Mutating a minibinder against a Holliday junction resolvase

A tryptophan in a loop was the most distinctive residue of this site on a Holliday junction resolvase, an enzyme that cuts four-way DNA junctions. All structures and binding changes described here came from computation, and none was measured at the bench.

Target sequence: MNKQKGTTFERECANFLTDNTSFWVERRALAGTLDKGDLIGVPNTVLECKNHKQLNIAGWVDEAEAEARNAGAHWFAALVKRRNKNVREAYAVMPLWLYAELLEELHG

Starting binder, 70 residues: GIKIEVIVVNELTVEEAEKILEKLLELVKKYPDAKVLIQIMVKGYVFTAGFKKEVEEGIEELLEYVRKLQ

Folding the sequences together gives this model.
């Protein structure tokens, strides 16, 4: 079912981020969930996981931004599954203005 | 190692959030191998963090952010 594929990708993203950053990241639990992104454990950040046949990059990034505003988080991205690729190859998509802020944090 | 999860679905007052974080800080000092996953909401802000390393320092930073919400 499409719902099961979505939750599988979410779990893969959480596991990858846990294994490859200093953070412990989990899928958001059912029941009582706020519209604050699909993953928990990354400070000040909302991440939306998308695994759909047709791409809707603009819609997904807009959704991630709106959920970040709801959470009071500054950072956000849509995590986009690539067909037949390991989760490490998924895209993290953000608007250019936010990416510019990221560059300034890293190099400024 | 011990895994401590603190996920609160209702909005907390600053005082309530402080109490939770202070208790959590006491626990991680007692159990230095603990890792912590936390998500709380205070004054409309979501504070989430999963600490695998430098857990005590991470919780202290989170507590500082919560205390600045007056």
């Amino acid at each position: 079912m499409n719902k099961q594929k979505g939750t599988t990708f979410e779990r893969e993203c959480a596991n990858f981020l846990t294994d490859n950053t200093s953070f412990w990241v989990e899928r958001r639990a059912l029941a009582g969930t706020l519209d604050k992104g699909d993953l928990i454990g990354v400070p000040n950040t909302v991440l939306e996981c998308k695994n759909h046949k047709q791409l809707n990059i603009a819609g997904w990034v807009d959704e991630a931004e709106a959920e970040a505003r709801n959470a009071g988080a500054h950072w956000f991205a849509a995590l986009v599954k690539r067909r037949n690729k390991n989760v490490r190859e998924a895209y993290a998509v953000m608007p250019l203005w936010l990416y510019a802020e990221l560059l300034e944090e890293l190099h400024g | 190692g011990i895994k401590i999860e603190v996920i609160v679905v209702n909005e907390l007052t600053v005082e309530e959030a402080e109490k939770i974080l202070e208790k959590l800080l006491e626990l991680v000092k007692k159990y230095p191998d603990a890792k912590v996953l936390i998500q709380i909401m205070v004054k409309g802000y979501v504070f989430t963090a999963g600490f695998k390393k430098e857990v005590e320092e991470g919780i202290e930073e989170l507590l500082e952010y919560v205390r600045k919400l007056q």

The binder met the target with three strands. Its Lys3, Glu5, Lys35 and Leu37 gathered around the target's Trp24, while its third strand made backbone hydrogen bonds to Trp24, Gly41 and Ala71. Each mutant was built on the current lead and compared with it. All mutations were in the binder.

The first mutant was F51Y, in the third strand, where Phe51 only grazed the target's Trp24. Taken alone, this mutation was predicted to tighten binding, and the mutant became the current lead. Tyr51 grazed the same residue, so the contacts did not explain the gain.

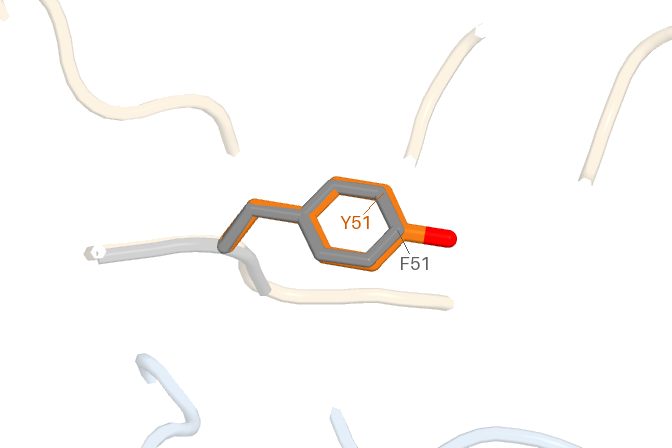
F51Y, with the old side chain gray and the new one orange; target residues, blue in the close-ups, are too distant to be drawn here. Here and below, any dashes link polar atoms that lie close in one sampled model; the text counts only contacts that most of the models share.

K3M, Q39V and G50L came next. Lys3 lay against the target's Trp24. Gln39, initially hydrogen-bonded to Arg28, now rested on Ile40, and Gly50 bonded to the backbone of Trp24 and Gly41. The model indicated severely impaired binding, and the mutant was dropped. No reliable pose emerged. Leucine may have crowded the close backbone pairing, though the three effects could not be separated.

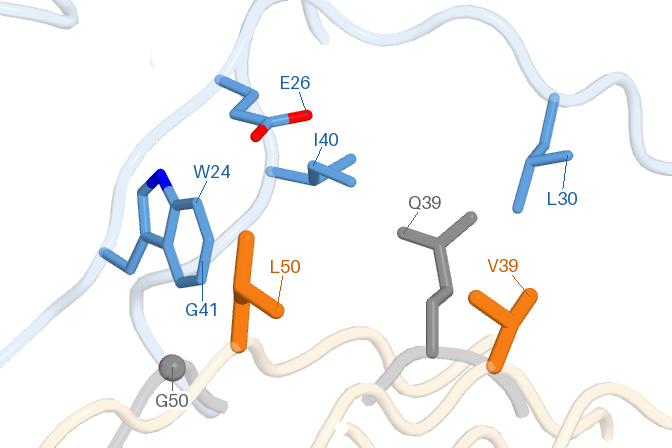
G50L and Q39V, with target Trp24, Glu26, Leu30, Ile40 and Gly41.

I7N, Y31H and V46E were combined. Ile7 touched the target's Ile40, Tyr31 sat in a loop without lasting contact, and Val46 lay on Ala71 and bonded to its backbone. Placed in the current lead, the trio shifted predicted binding strongly upward, and all three were kept. Glu46 retained the Ala71 contacts, leaned on Lys36 and formed a salt bridge with Arg28. Asn7 touched Leu30, His31 made no lasting contact, and the binder's Glu5 left Trp24. An acid beside two basic target residues was a plausible source of the gain, but was not tested alone.

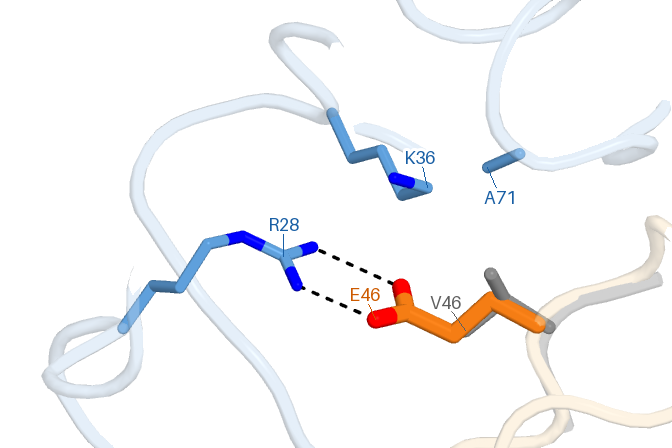
V46E, with target Arg28, Lys36 and Ala71.

L37H and Q39L altered the second strand, where Leu37 covered the target's Trp24, Glu26 and Ile40, and Gln39 rested on Ile40. Predicted binding dropped, and the lead stood. His37 added hydrogen bonds to the backbone of Trp24 and Ile40, while Leu39 stayed on Ile40. Elsewhere in the binder, Val9 lost the target's Leu30, and Glu5 returned to Trp24 but neared the like-charged Glu26. The new bonds perhaps failed to repay the burial of a polar ring.

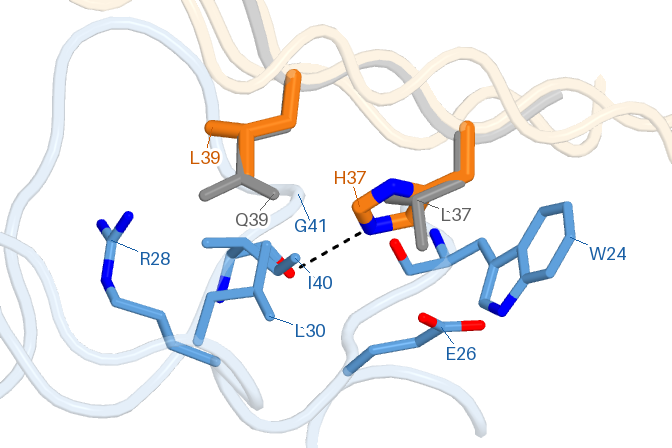
L37H and Q39L, with target Trp24, Glu26, Arg28 and Ile40.

I4Y, T48F and A49Q followed. Ile4 brushed the target's Trp24, Thr48 hydrogen-bonded to the Gly41 backbone, and Ala49 lightly met Gly41 and Pro43. As I read the prediction, this was a large loss for binding, and the set was discarded. The complex could not be placed with confidence. Removing the threonine hydroxyl and adding bulk along the pairing strand were both possible causes.

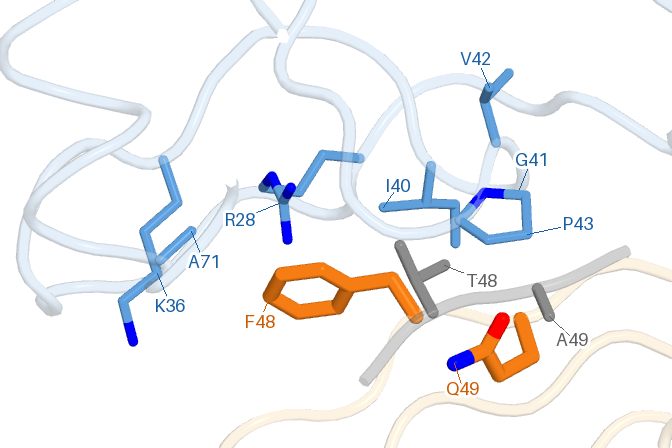
T48F and A49Q, with target Ile40, Gly41, Val42 and Pro43.

G50Y replaced the glycine that paired with the backbone of the target's Trp24 and Gly41. On its own, it was predicted to bind far less tightly than the current lead, and it was not kept. There was no dependable pose. The backbones probably approached too closely here to admit a large side chain.

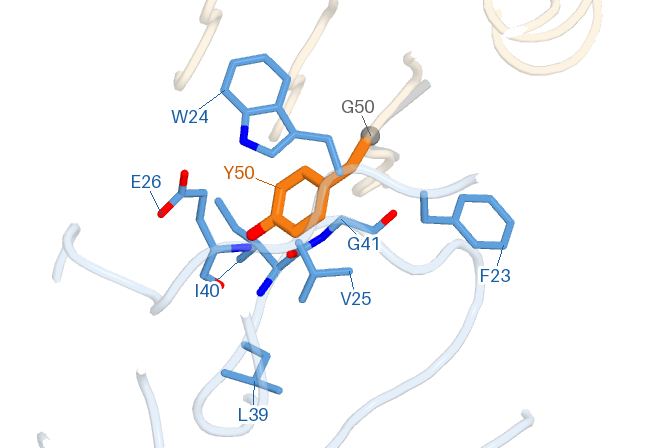
G50Y laid onto the earlier design's pose, with target Phe23, Trp24, Ile40 and Gly41.

E11P changed a loop residue that had no lasting target contact. The model returned essentially unaltered binding, and Glu11 stayed. Proline made no lasting contact either, and the loop apparently tolerated its rigidity.

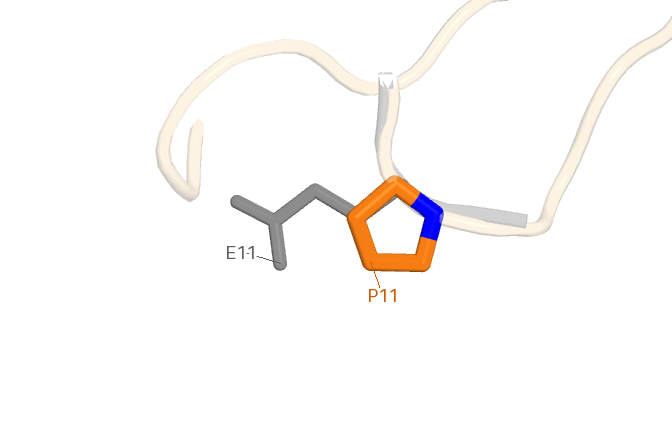
E11P, with no target residue near enough to draw.

L37K was paired with A49G. Leu37 lay across the target's Trp24, Glu26 and Ile40, and Ala49 skimmed Gly41 and Pro43. In the current lead, the pair shifted computed binding sharply downward and was set aside. Lys37 gained a salt bridge with Glu26 but lost Ile40. Gly49 still skimmed the same neighbours, while the binder's Tyr51 settled on Pro43 and its Glu5 neared Glu26. The salt bridge may have been a poor trade for hydrophobic packing, and glycine may also have loosened the strand.

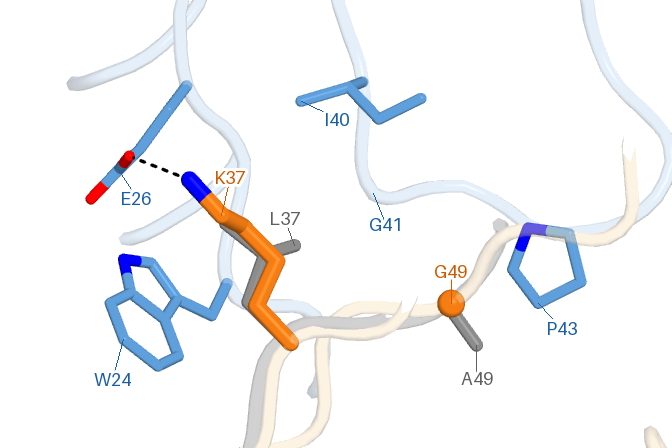
L37K and A49G, with target Trp24, Glu26, Ile40, Gly41 and Pro43.

Y51D and K52E were made together. Tyr51 lightly touched the target's Ser22, Phe23, Trp24 and Pro43. Lys52, in the following loop, hydrogen-bonded to the backbone of Thr18, Thr21 and Ser22 and lay along Ser22 through Trp24. Modelled binding fell steeply, and neither mutation was retained. No credible pose remained. Lysine's amine can donate hydrogen bonds to backbone carbonyls, whereas a carboxylate cannot, which could account for part of the loss.

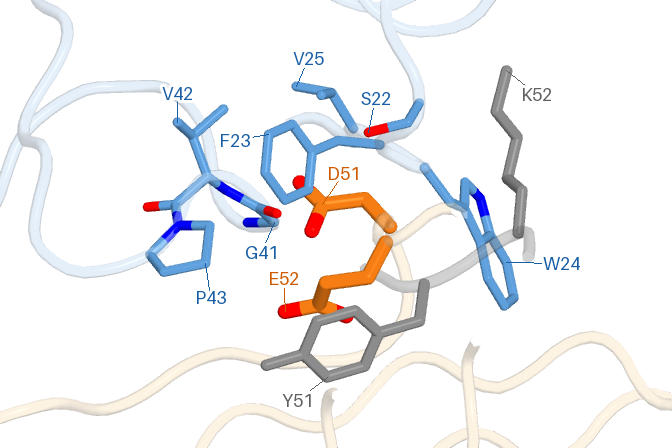
K52E and Y51D laid onto the earlier design's pose, with target Ser22, Phe23, Trp24 and Pro43.

K35D, L37E and Q39R changed the second strand's face. Lys35 and Leu37 both touched the target's Trp24, Leu37 also met Glu26, and Leu37 and Gln39 shared Ile40. I took the prediction as a major loss for binding, and the lead was unchanged. The model found no convincing arrangement. Charge repulsion was a likely contributor, with an acid placed toward Glu26 and an arginine toward Arg28.

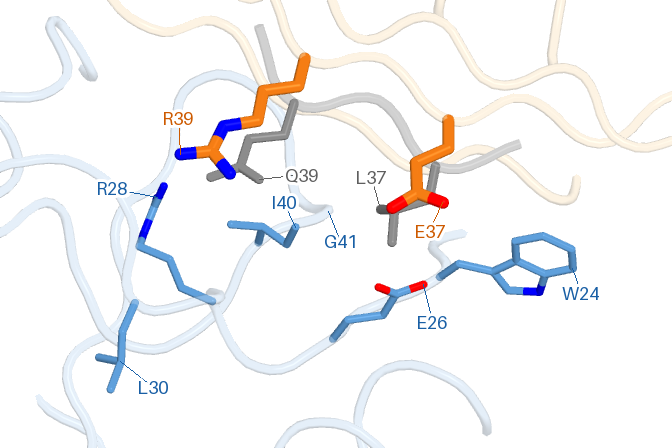
L37E and Q39R, with target Trp24, Glu26, Arg28 and Ile40.

Another mutant carried I4V, K35R and Q39R. Ile4 grazed the target's Trp24, Lys35 lay on it, and Gln39 touched Ile40. This variant was expected to bind much less tightly, and it was abandoned. Val4 and Arg35 preserved the old contacts. Arg39 still touched Ile40 but sat close to the target's Arg28, making repulsion the most visible suspect.

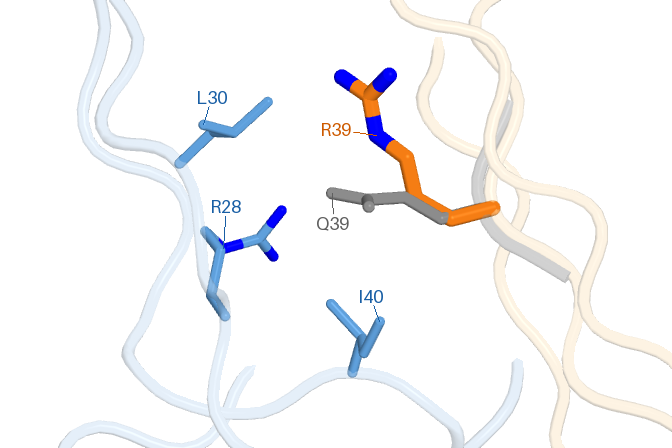
Q39R, with target Arg28, Leu30 and Ile40.

Y65E lay in the second helix, where Tyr65 had no persistent target contact. The model showed binding about unchanged, and the lead kept its tyrosine. Glu65 likewise stayed clear of the target, which probably explained the indifference.

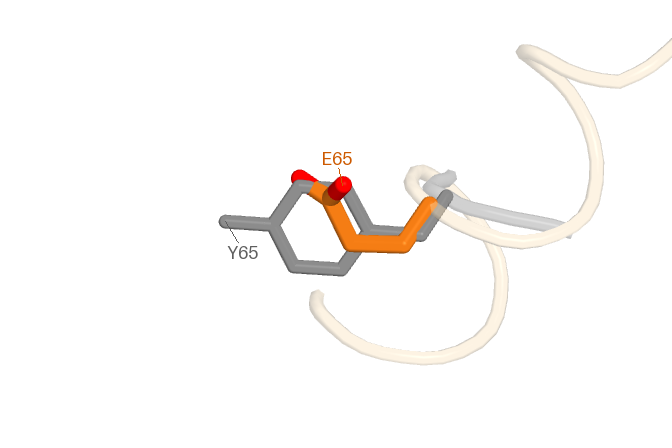
Y65E, with no target residue within drawing range.

M41W replaced a second-strand methionine that rested on the target's Lys36. Placed in the current lead, it moved predicted binding far in the unfavorable direction and was rejected. Trp41 touched the same lysine, so the contacts gave no clear reason, although the rigid ring may have been too bulky.

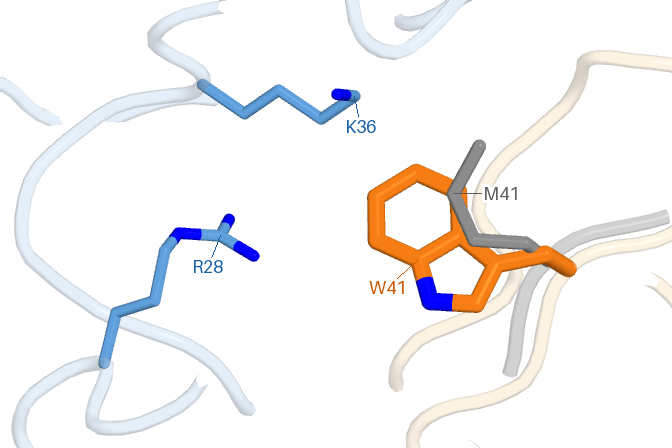
M41W, with target Arg28 and Lys36.

T48V, A49G and Y65R were tried as a set. Thr48 bonded to the target's Gly41 backbone, Ala49 brushed Gly41 and Pro43, and Tyr65 had no regular partner. Computed binding declined, and the set was not carried forward. Val48 lay against Ile40 and Gly41 without the hydrogen bond, and Gly49 kept its light contacts. Arg65 reached the target's Asn44, and Tyr51 leaned on Pro43. Valine has threonine's shape but no hydroxyl, so the lost bond was a reasonable explanation, as was a more flexible strand.

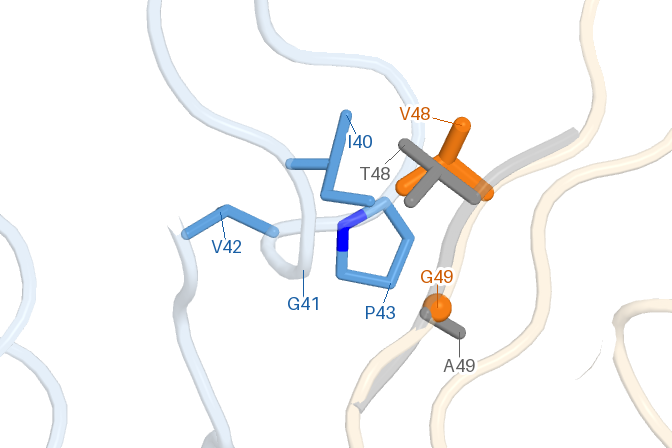
T48V and A49G, with target Ile40, Gly41, Val42 and Pro43.

M41Q was combined with Y65E. Met41 rested on the target's Lys36, and Tyr65 had no stable contact. To my eye, the prediction was a gain for binding, and this mutant became the current lead. Gln41 hydrogen-bonded to Lys36, Glu65 remained unengaged, and the binder's Glu5 regained Trp24. Since Y65E alone had made little difference, M41Q was probably responsible. Its slim, flexible side chain offered the lysine an acceptor that tryptophan lacked.

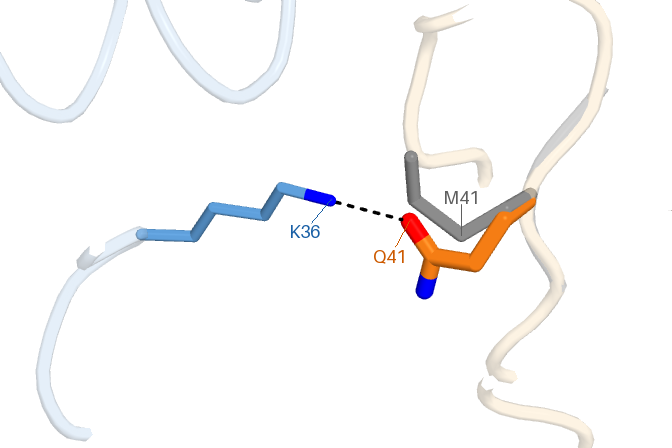
M41Q, with target Lys36.

K35N, E46L and G50A were then introduced. Lys35 touched the target's Trp24, Glu46 bridged to Arg28 while contacting Lys36 and Ala71, and Gly50 paired with Trp24 and Gly41. The variant was predicted to bind far more weakly, and the lead stayed. No trustworthy pose was obtained. Leucine could not form the salt bridge, and even a methyl group may have crowded position 50, but neither effect was isolated.

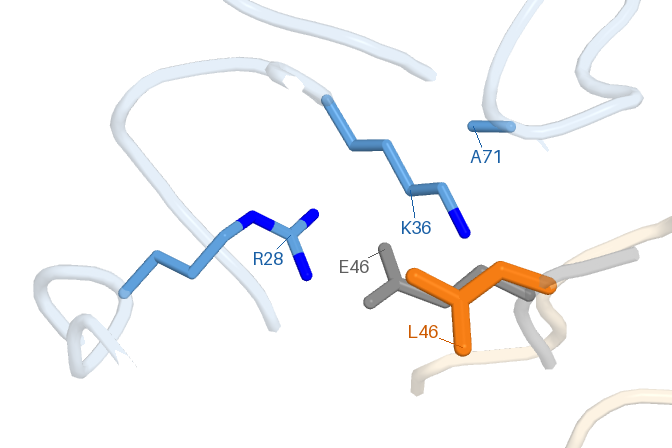
E46L, with target Arg28, Lys36 and Ala71.

Q39D was paired with E46F. Gln39 lay on the target's Ile40, and Glu46 held Arg28 beside Lys36 and Ala71. The model reported greatly impaired binding, and the pair was dropped. Asp39 took over the salt bridge with Arg28 and still touched Ile40. Phe46 kept the Lys36 and Ala71 contacts, but the binder's Gln41 lost its bond to Lys36. An acid elsewhere apparently could not make up for this disturbance of the basic patch.

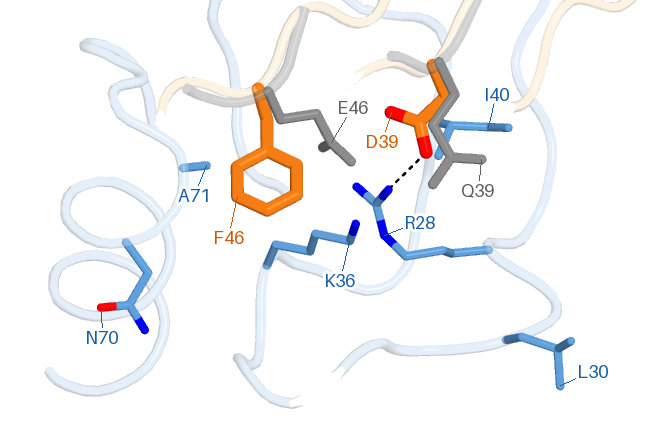
E46F and Q39D, with target Arg28, Lys36, Ile40 and Ala71.

The best design overall carried I7N, Y31H, M41Q, V46E, F51Y and Y65E. It was predicted to bind far better than the start, with a confidently modelled interface.

Final binder: GIKIEVNVVNELTVEEAEKILEKLLELVKKHPDAKVLIQIQVKGYEFTAGYKKEVEEGIEELLEEVRKLQ

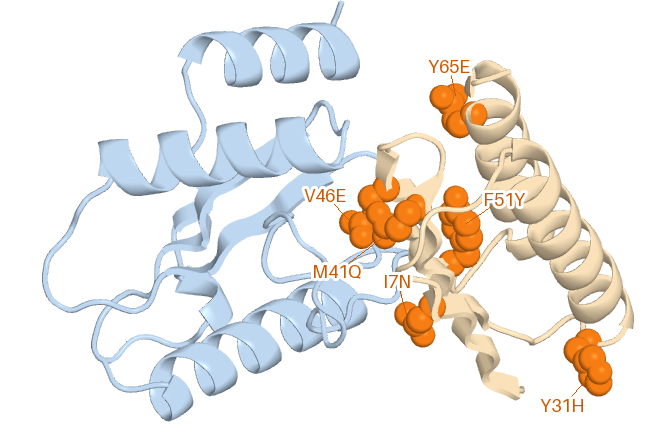
The final complex, with the target pale blue, the binder pale orange and side chains differing from the start as orange spheres.

The predictions favored a binder whose third strand lay close along the target's backbone, with glycine at position 50, a hydroxyl at 48 for the target's Gly41, and lysine at 52 for the backbone of Thr18 and Thr21. Tyrosine was preferred to phenylalanine at 51, and finally rested on Phe23. The target's Trp24 and Ile40 suited a hydrophobic leucine at binder position 37, with Lys3, Glu5 and Lys35 also covering the tryptophan. The basic patch of Arg28 and Lys36 favored glutamate at 46 and glutamine at 41.

The clearest things to avoid were large aromatic side chains at binder positions 41 and 50. Evidence from combined mutations also argued against polar or charged residues at 37, replacing Gln39 (especially with arginine), hydrophobic residues at 46, glycine at 49, and acids at 51 and 52. Proline at 11 and glutamate at 65, both away from the interface, made little predicted difference.